Stepwise changes to a nanobody against a Hyphomicrobiales response regulator

The surface covered by the nanobody ran along a helix near the N-terminus of the target, a response regulator from Hyphomicrobiales, and continued onto the neighbouring strand and loops. The target sequence may represent just one domain of the protein. All structures here were predictions, and every statement about binding came from scoring their interfaces, with nothing measured.

Target: MNVRVLIVEDEFLIGLEISGQLADAGYAVVGPAPSVADALKLVSSPGCDMALLDVNLGSESSAPVAAALKARAIPFVVLSGYRERSLAGDFNGAEILGKPFRSADLLVACKRCIEGTADPR

Starting nanobody (VHH): QVQLVESGGGLVQPGGSLRLSCAASGSSISFDIMGWYRQAPGEQRESVASMLDDGRPFYADSVKGRFTISRDNAKNTVALQMNSLKPEDTAVYYCHAVRIRRGFATNYWGQGTQVTVSS

Computed backbone of the complex, before any changes:
Amino acid sequence: MNVRVLIVEDEFLIGLEISGQLADAGYAVVGPAPSVADALKLVSSPGCDMALLDVNLGSESSAPVAAALKARAIPFVVLSGYRERSLAGDFNGAEILGKPFRSADLLVACKRCIEGTADPR
Amino acid sequence: QVQLVESGGGLVQPGGSLRLSCAASGSSISFDIMGWYRQAPGEQRESVASMLDDGRPFYADSVKGRFTISRDNAKNTVALQMNSLKPEDTAVYYCHAVRIRRGFATNYWGQGTQVTVSS
Repeated sequence: MNVRVLIVEDEFLIGLEISGQLADAGYAVVGPAPSVADALKLVSSPGCDMALLDVNLGSESSAPVAAALKARAIPFVVLSGYRERSLAGDFNGAEILGKPFRSADLLVACKRCIEGTADPR
Repeated sequence: QVQLVESGGGLVQPGGSLRLSCAASGSSISFDIMGWYRQAPGEQRESVASMLDDGRPFYADSVKGRFTISRDNAKNTVALQMNSLKPEDTAVYYCHAVRIRRGFATNYWGQGTQVTVSS
């Protein structure tokens, strides 16, 4: 069974590009989910083995999704428009992938996330 | 087995127009998203335009105002009208479709059609 990756991203074309890149690499794609409400539904069913989580989904924060993922011990990578030293709360400790990113960097981040190779920070 | 078949590519001069067409065959599967991607040599594949089954279109900034996407859900077809073509539009254009079931997205790709914009 392919590793299931949930995409939480409100920018439609970015979500589609990520979906295609992950599918080409052999991942099963869940979503993309453009809102907290949609993402929480997908975390419950069908679920995922990891997630790619944009910090902001339009006017709302994806922090509640991060909290739900942590509660289920599901690892995730944060997608950010800028590298942030001050990511805090439910995002704390997650790997950050800066936008814009190349597909190679996305795939490295996914592999690292799934393998559970987290460096203490 | 679903197959996406593109047509309409070719060689055109700068400022010219082309219309790409894509039809899904092999089954009456409906798609949540249909659209177009392109890839130039040495570049990553990038989205050009996509359309939801409710008719909402999305365009890459580089093509806004020049390209128009349309689709016919009953026929499972999508088209891309490309006007005011520039040399940087030169690429292989791929038809793309997405079906979402139970939260899982399945991506379908065509084999691609070459568009070359050159004098």

Residues were numbered sequentially along each chain, without an antibody numbering scheme. Each step made a change to the parent sequence, meaning the best design up to that point, and was compared with it.

In the starting model, binder I33, L52 and F58 gathered around target F12, L13 and L16 on the helix. Framework residues Y37 and S47 met target E17, while binder N107 lay against target S19 and A23. Binder G103 and A105 in CDR3 formed backbone hydrogen bonds with target G31 and V29, with binder F104 packed between them. At the periphery, binder Q44 touched target R102 and S103, and binder R45 formed a salt bridge with target D24.

The first step, S50G in CDR2, made predicted binding much weaker. The serine had only grazed target F12, L13 and L16, yet the glycine variant could not be placed on the target with confidence. Such light contact did not explain the loss, though glycine may have loosened the binder strand beneath this patch.

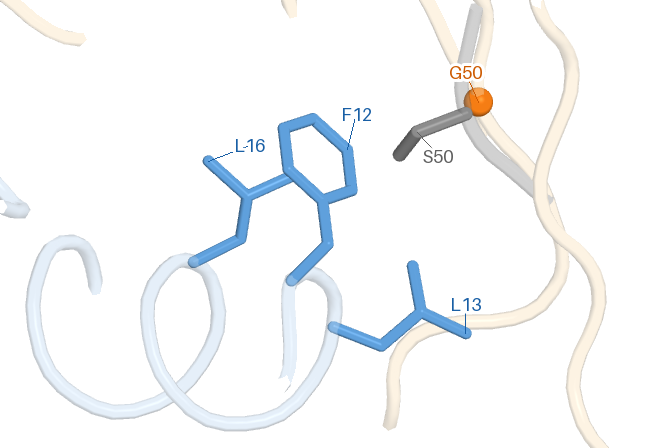
S50G laid onto the parent's pose beside target F12, L13 and L16, with the old side chain gray, the new one orange and target residues blue. Dashes in these pictures mark polar contacts in a single prediction; only those that persist from model to model count as bonds in the text.

With L52F, also in CDR2, predicted affinity was far lower. The leucine had packed against target F12, and the variant gave no reliable pose. Phenylalanine kept the hydrophobic character, so its larger, flatter shape was the likelier problem.

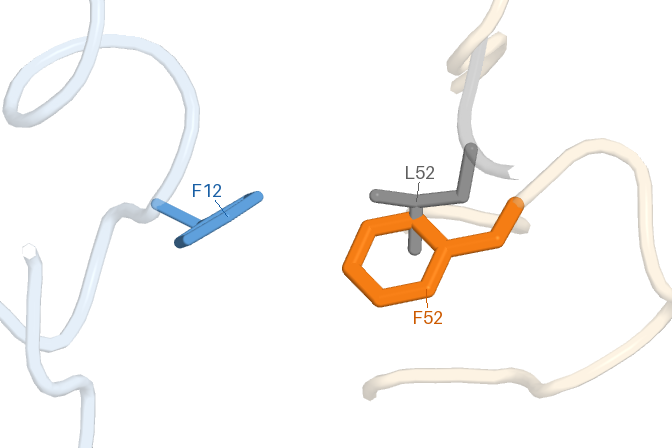
L52F next to target F12.

N107H in CDR3 made the modelled interaction much stronger. The asparagine had hydrogen bonded to target S19 and packed on A23. Histidine kept both interactions and also packed against S19 and G20. Elsewhere, binder H96 came into contact with target L16, while binder Y37 lost its hydrogen bond to the backbone of target E17. The imidazole ring probably suited this spot because it could still hydrogen bond while lying flat on the helix where target G20, lacking a side chain, left room. This variant became the parent sequence.

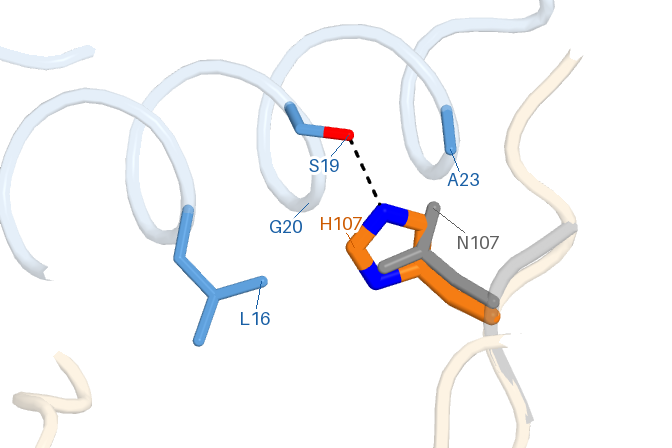
N107H with target L16, S19, G20 and A23.

I33R in CDR1 was predicted to impair binding severely. Isoleucine had rested on target F12 and L16, and with arginine no credible complex emerged. A long, charged side chain was presumably a poor match for these nonpolar partners.

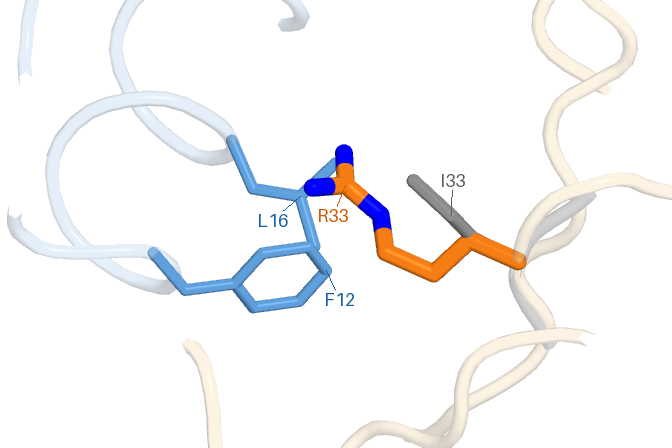
I33R laid onto the parent's pose near target F12 and L16.

After F58L in CDR2, predicted binding was much weaker. Leucine still packed on target F12 and L13, as phenylalanine had. However, binder Y37 and S47 stopped packing on target E17, and S47 lost its backbone hydrogen bond to that residue. The aromatic ring may have helped seat the helix so that the framework could reach E17.

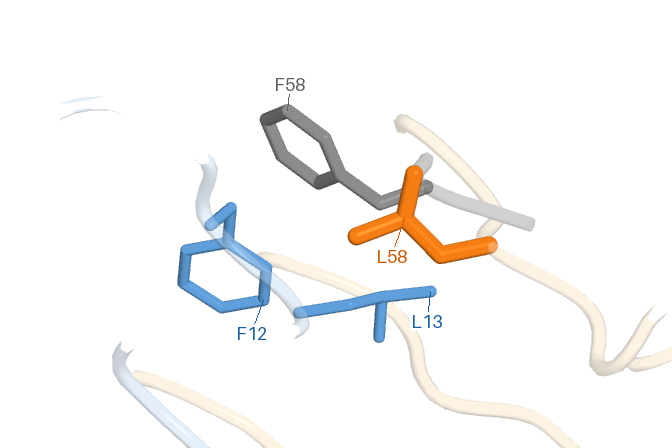
F58L beside target F12 and L13.

G103L in CDR3 lowered predicted affinity sharply. The glycine had made a backbone-to-backbone hydrogen bond with target G31, and the leucine variant had no dependable pose. Glycine allows close approach and unusual backbone angles, either of which this pairing may have needed.

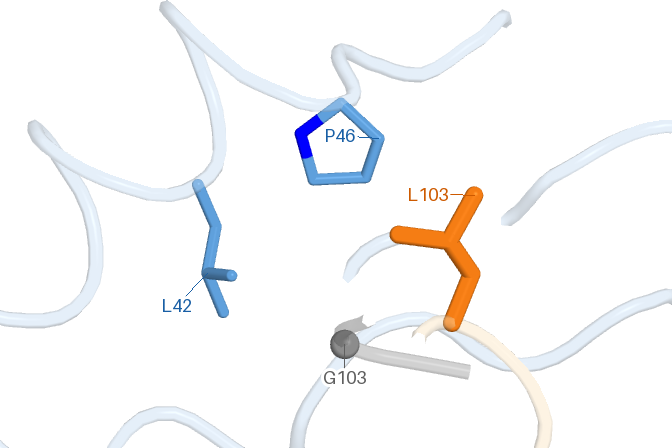
G103L near target L42 and P46.

The modelled interaction got stronger with F58Y in CDR2. Tyrosine packed on the same target residues as phenylalanine, F12 and L13, preserving the ring that leucine had lacked. No hydrogen bond to the target was seen for the added hydroxyl, so the contacts left the gain unexplained. The change joined N107H in the parent sequence.

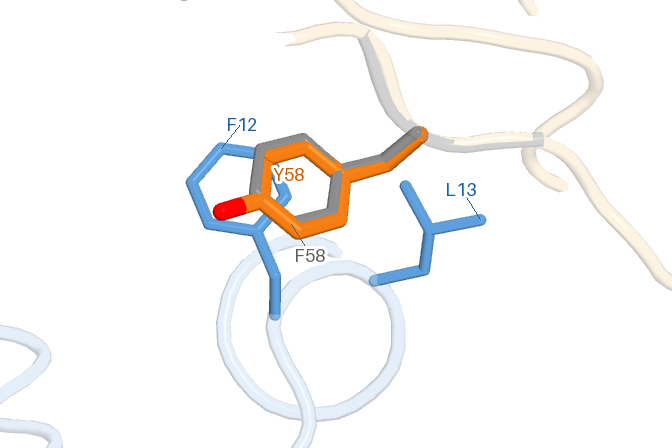
F58Y against target F12 and L13.

G103Q in CDR3 made predicted binding far weaker. Glutamine packed on target L42 and P46, but the backbone hydrogen bond that glycine had made to target G31 was gone. The new side-chain contacts apparently could not make up for the lost main-chain pairing.

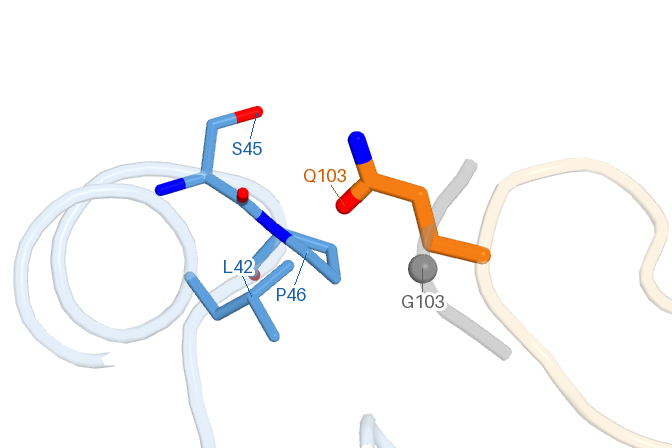
G103Q with target L42, S45 and P46.

Predicted affinity was lower with S50M in CDR2. Where serine had just brushed target F12, L13 and L16, methionine packed against them, so fuller contact did not bring a better result. Together with the glycine variant, this suggested a position that needed a side chain but had room for only a small one.

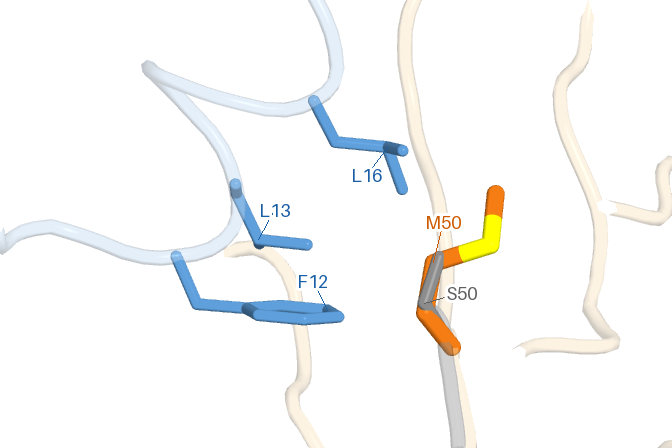
S50M among target F12, L13 and L16.

H96M, at the base of CDR3, was predicted to impair binding. Methionine touched target L16 as histidine had, but binder Y37 and S47 lost their packing on target E17, along with the backbone hydrogen bond from S47. The same losses had accompanied F58L, which suggested that the hold on E17 was sensitive to how nearby side chains supported the helix.

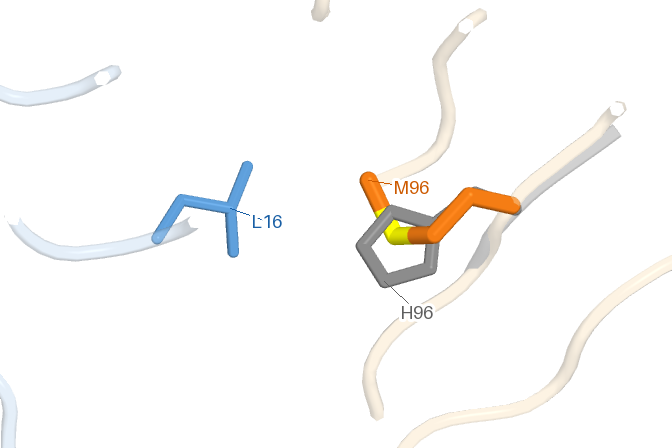
H96M next to target L16.

With I33L in CDR1, the modelled interaction got much weaker. The isoleucine had packed on target F12 and L16, whereas its isomer yielded no trustworthy placement. Since both leucine and arginine had fared badly, hydrophobicity alone seemed insufficient, and the branch close to isoleucine's backbone probably mattered.

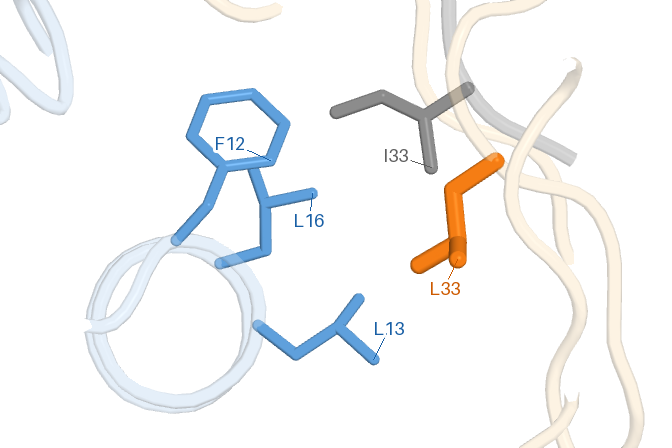
I33L near target F12, L13 and L16.

G103I in CDR3 was predicted to impair binding heavily. The parent's backbone bond to target G31 gave way to an uncertain pose. Isoleucine restricts the backbone strongly, which fitted the idea that the loop needed glycine's freedom or its small size.

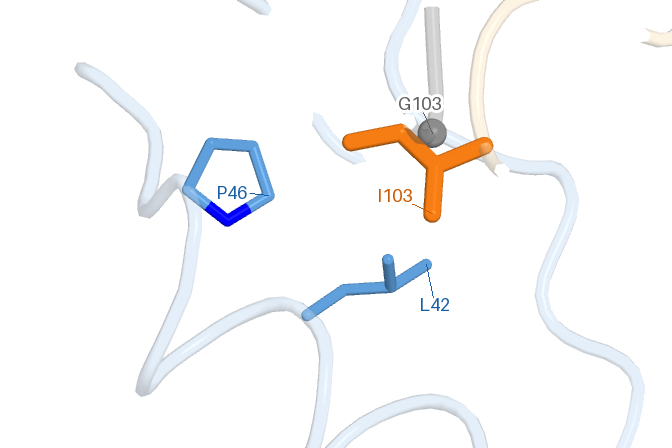
G103I beside target L42 and P46.

Y58W in CDR2 left predicted affinity far lower. Tyrosine had lain against target F12 and L13, but the tryptophan variant did not dock convincingly. With leucine also disfavored, the site appeared to suit a six-membered aromatic ring, and the fused indole was probably too bulky.

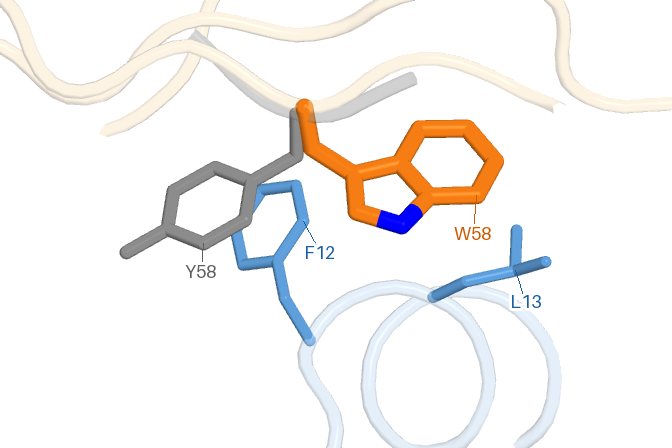
Y58W near target F12 and L13.

L52F in CDR2 was tried again, now alongside H107 and Y58, and predicted binding was again much weaker. This time a pose was obtained, with phenylalanine packing on target F12 as leucine had, while binder Q44 lost its hydrogen bond to the backbone of target S103. The larger ring may have shifted the binder, although that peripheral loss hardly accounted for so large a drop.

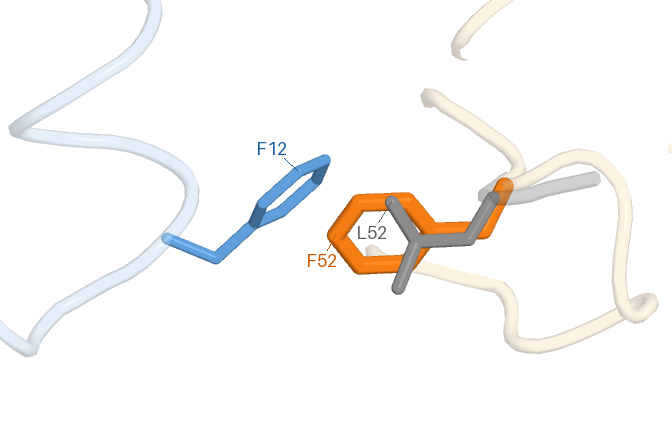
L52F in the updated parent sequence, beside target F12.

F104Y in CDR3 was predicted to improve binding. Both rings packed on target R4, A28, V30 and P46, so the contacts did not reveal the cause. A hydroxyl may have suited a site bordered by the charged R4, while the ring still covered the nonpolar residues. The change was carried into the parent sequence.

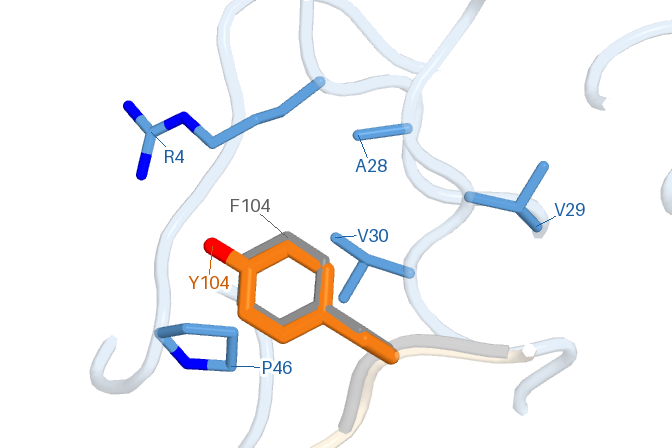
F104Y with target R4, A28, V29, V30 and P46.

R102G in the binder's CDR3 left predicted affinity about the same. Arginine and glycine each made only marginal contact with target P46, so the long side chain seemed to contribute little. The parent sequence kept its arginine.

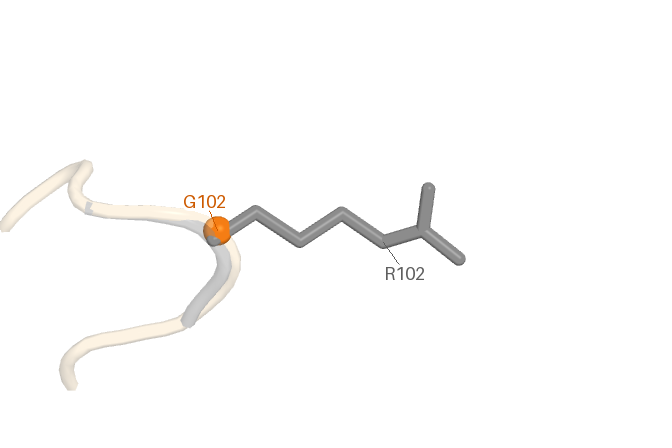
The binder's R102G change, with no target residue close enough to be drawn.

The modelled interaction got far weaker with H107L in CDR3. Histidine had hydrogen bonded to target S19 and packed along S19, G20 and A23, while leucine gave no well-defined complex. Asparagine and histidine both offered a planar polar group that leucine lacked, which pointed to the bond with S19 as an important part of the fit.

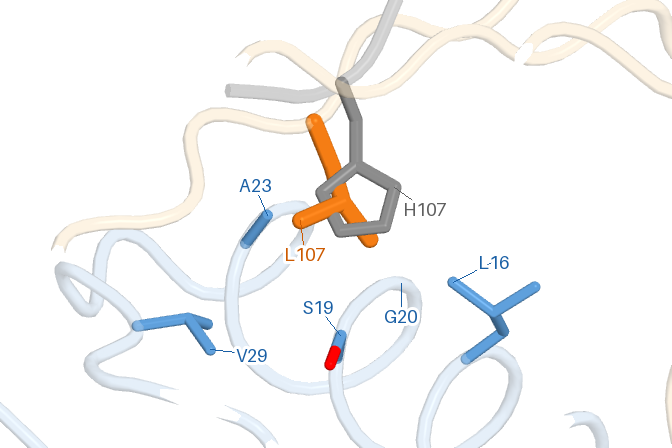
H107L near target L16, S19, G20, A23 and V29.

Predicted binding was essentially unchanged by R102D in the binder's CDR3. Aspartate, like arginine, scarcely reached target P46. Neither removing nor reversing the charge had mattered much, as would be expected for a side chain facing mostly solvent. The change was not kept.

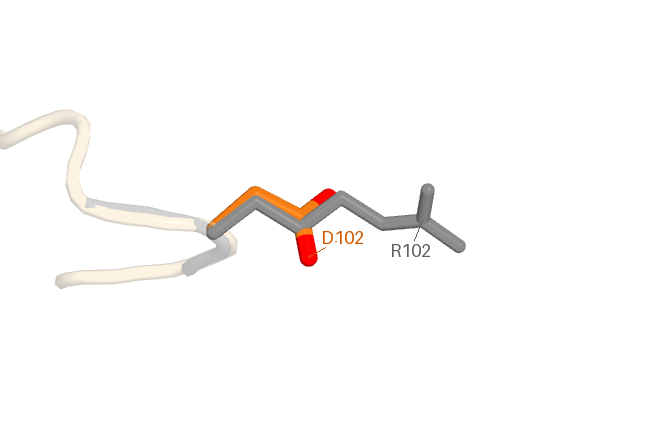
The binder's R102D change, with no target residue near enough to show.

G103R in CDR3 made predicted affinity much lower. The glycine's backbone had paired with target G31, and the arginine variant could not be positioned reliably. Nonpolar, polar and charged replacements had all been costly here, implicating the added bulk or the loss of flexibility more than any one chemistry.

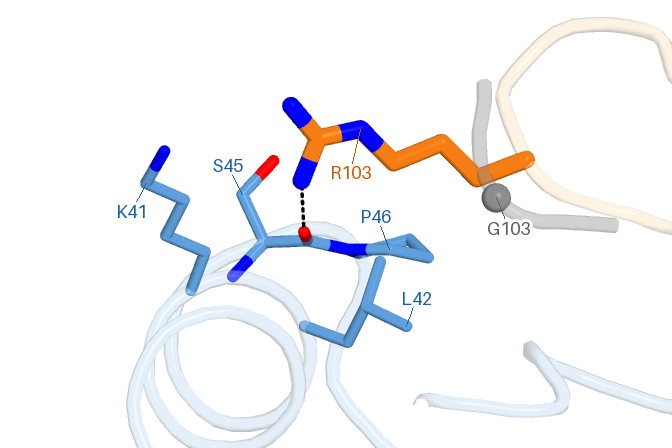
G103R near target K41, L42, S45 and P46.

The best design overall carried N107H, F58Y and F104Y. Its interface was modelled with confidence, and its predicted binding was much stronger than that of the starting nanobody.

Final nanobody: QVQLVESGGGLVQPGGSLRLSCAASGSSISFDIMGWYRQAPGEQRESVASMLDDGRPYYADSVKGRFTISRDNAKNTVALQMNSLKPEDTAVYYCHAVRIRRGYATHYWGQGTQVTVSS

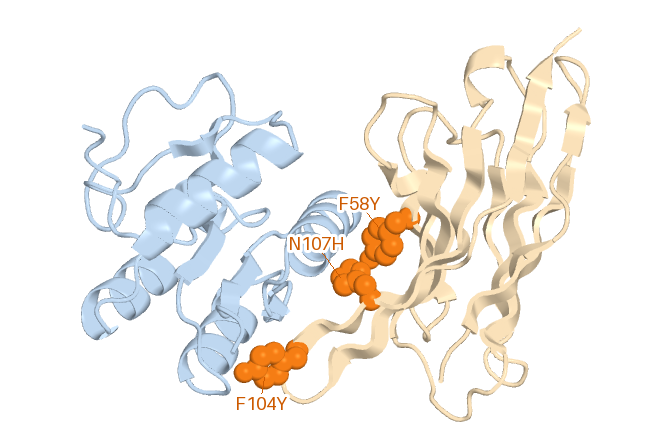
The final complex, with the target pale blue, the binder pale orange and the side chains that differ from the start as orange spheres.

Against the hydrophobic patch of target F12, L13 and L16, the predictions favored closely fitted binder side chains: isoleucine at 33, leucine at 52, a small serine at 50, histidine at 96, and tyrosine, ahead of phenylalanine, at 58. Even conservative changes of size or branching were costly there. Binder Y37 and S47 were never varied, but their hold on target E17 was reduced in the disfavored F58L and H96M variants. Farther along the helix, histidine was preferred at binder 107, where it could hydrogen bond to target S19 and lie over G20 and A23.

At the strand edge, the predictions favored backbone pairing of binder G103 and A105 with target G31 and V29, and a tyrosine at binder 104 against target R4, A28, V30 and P46. Binder 102 tolerated both replacements tried. The changes to avoid, by these models, were a bulky side chain at binder 103, leucine in place of the polar ring at 107, and extra bulk or charge against the patch around target F12.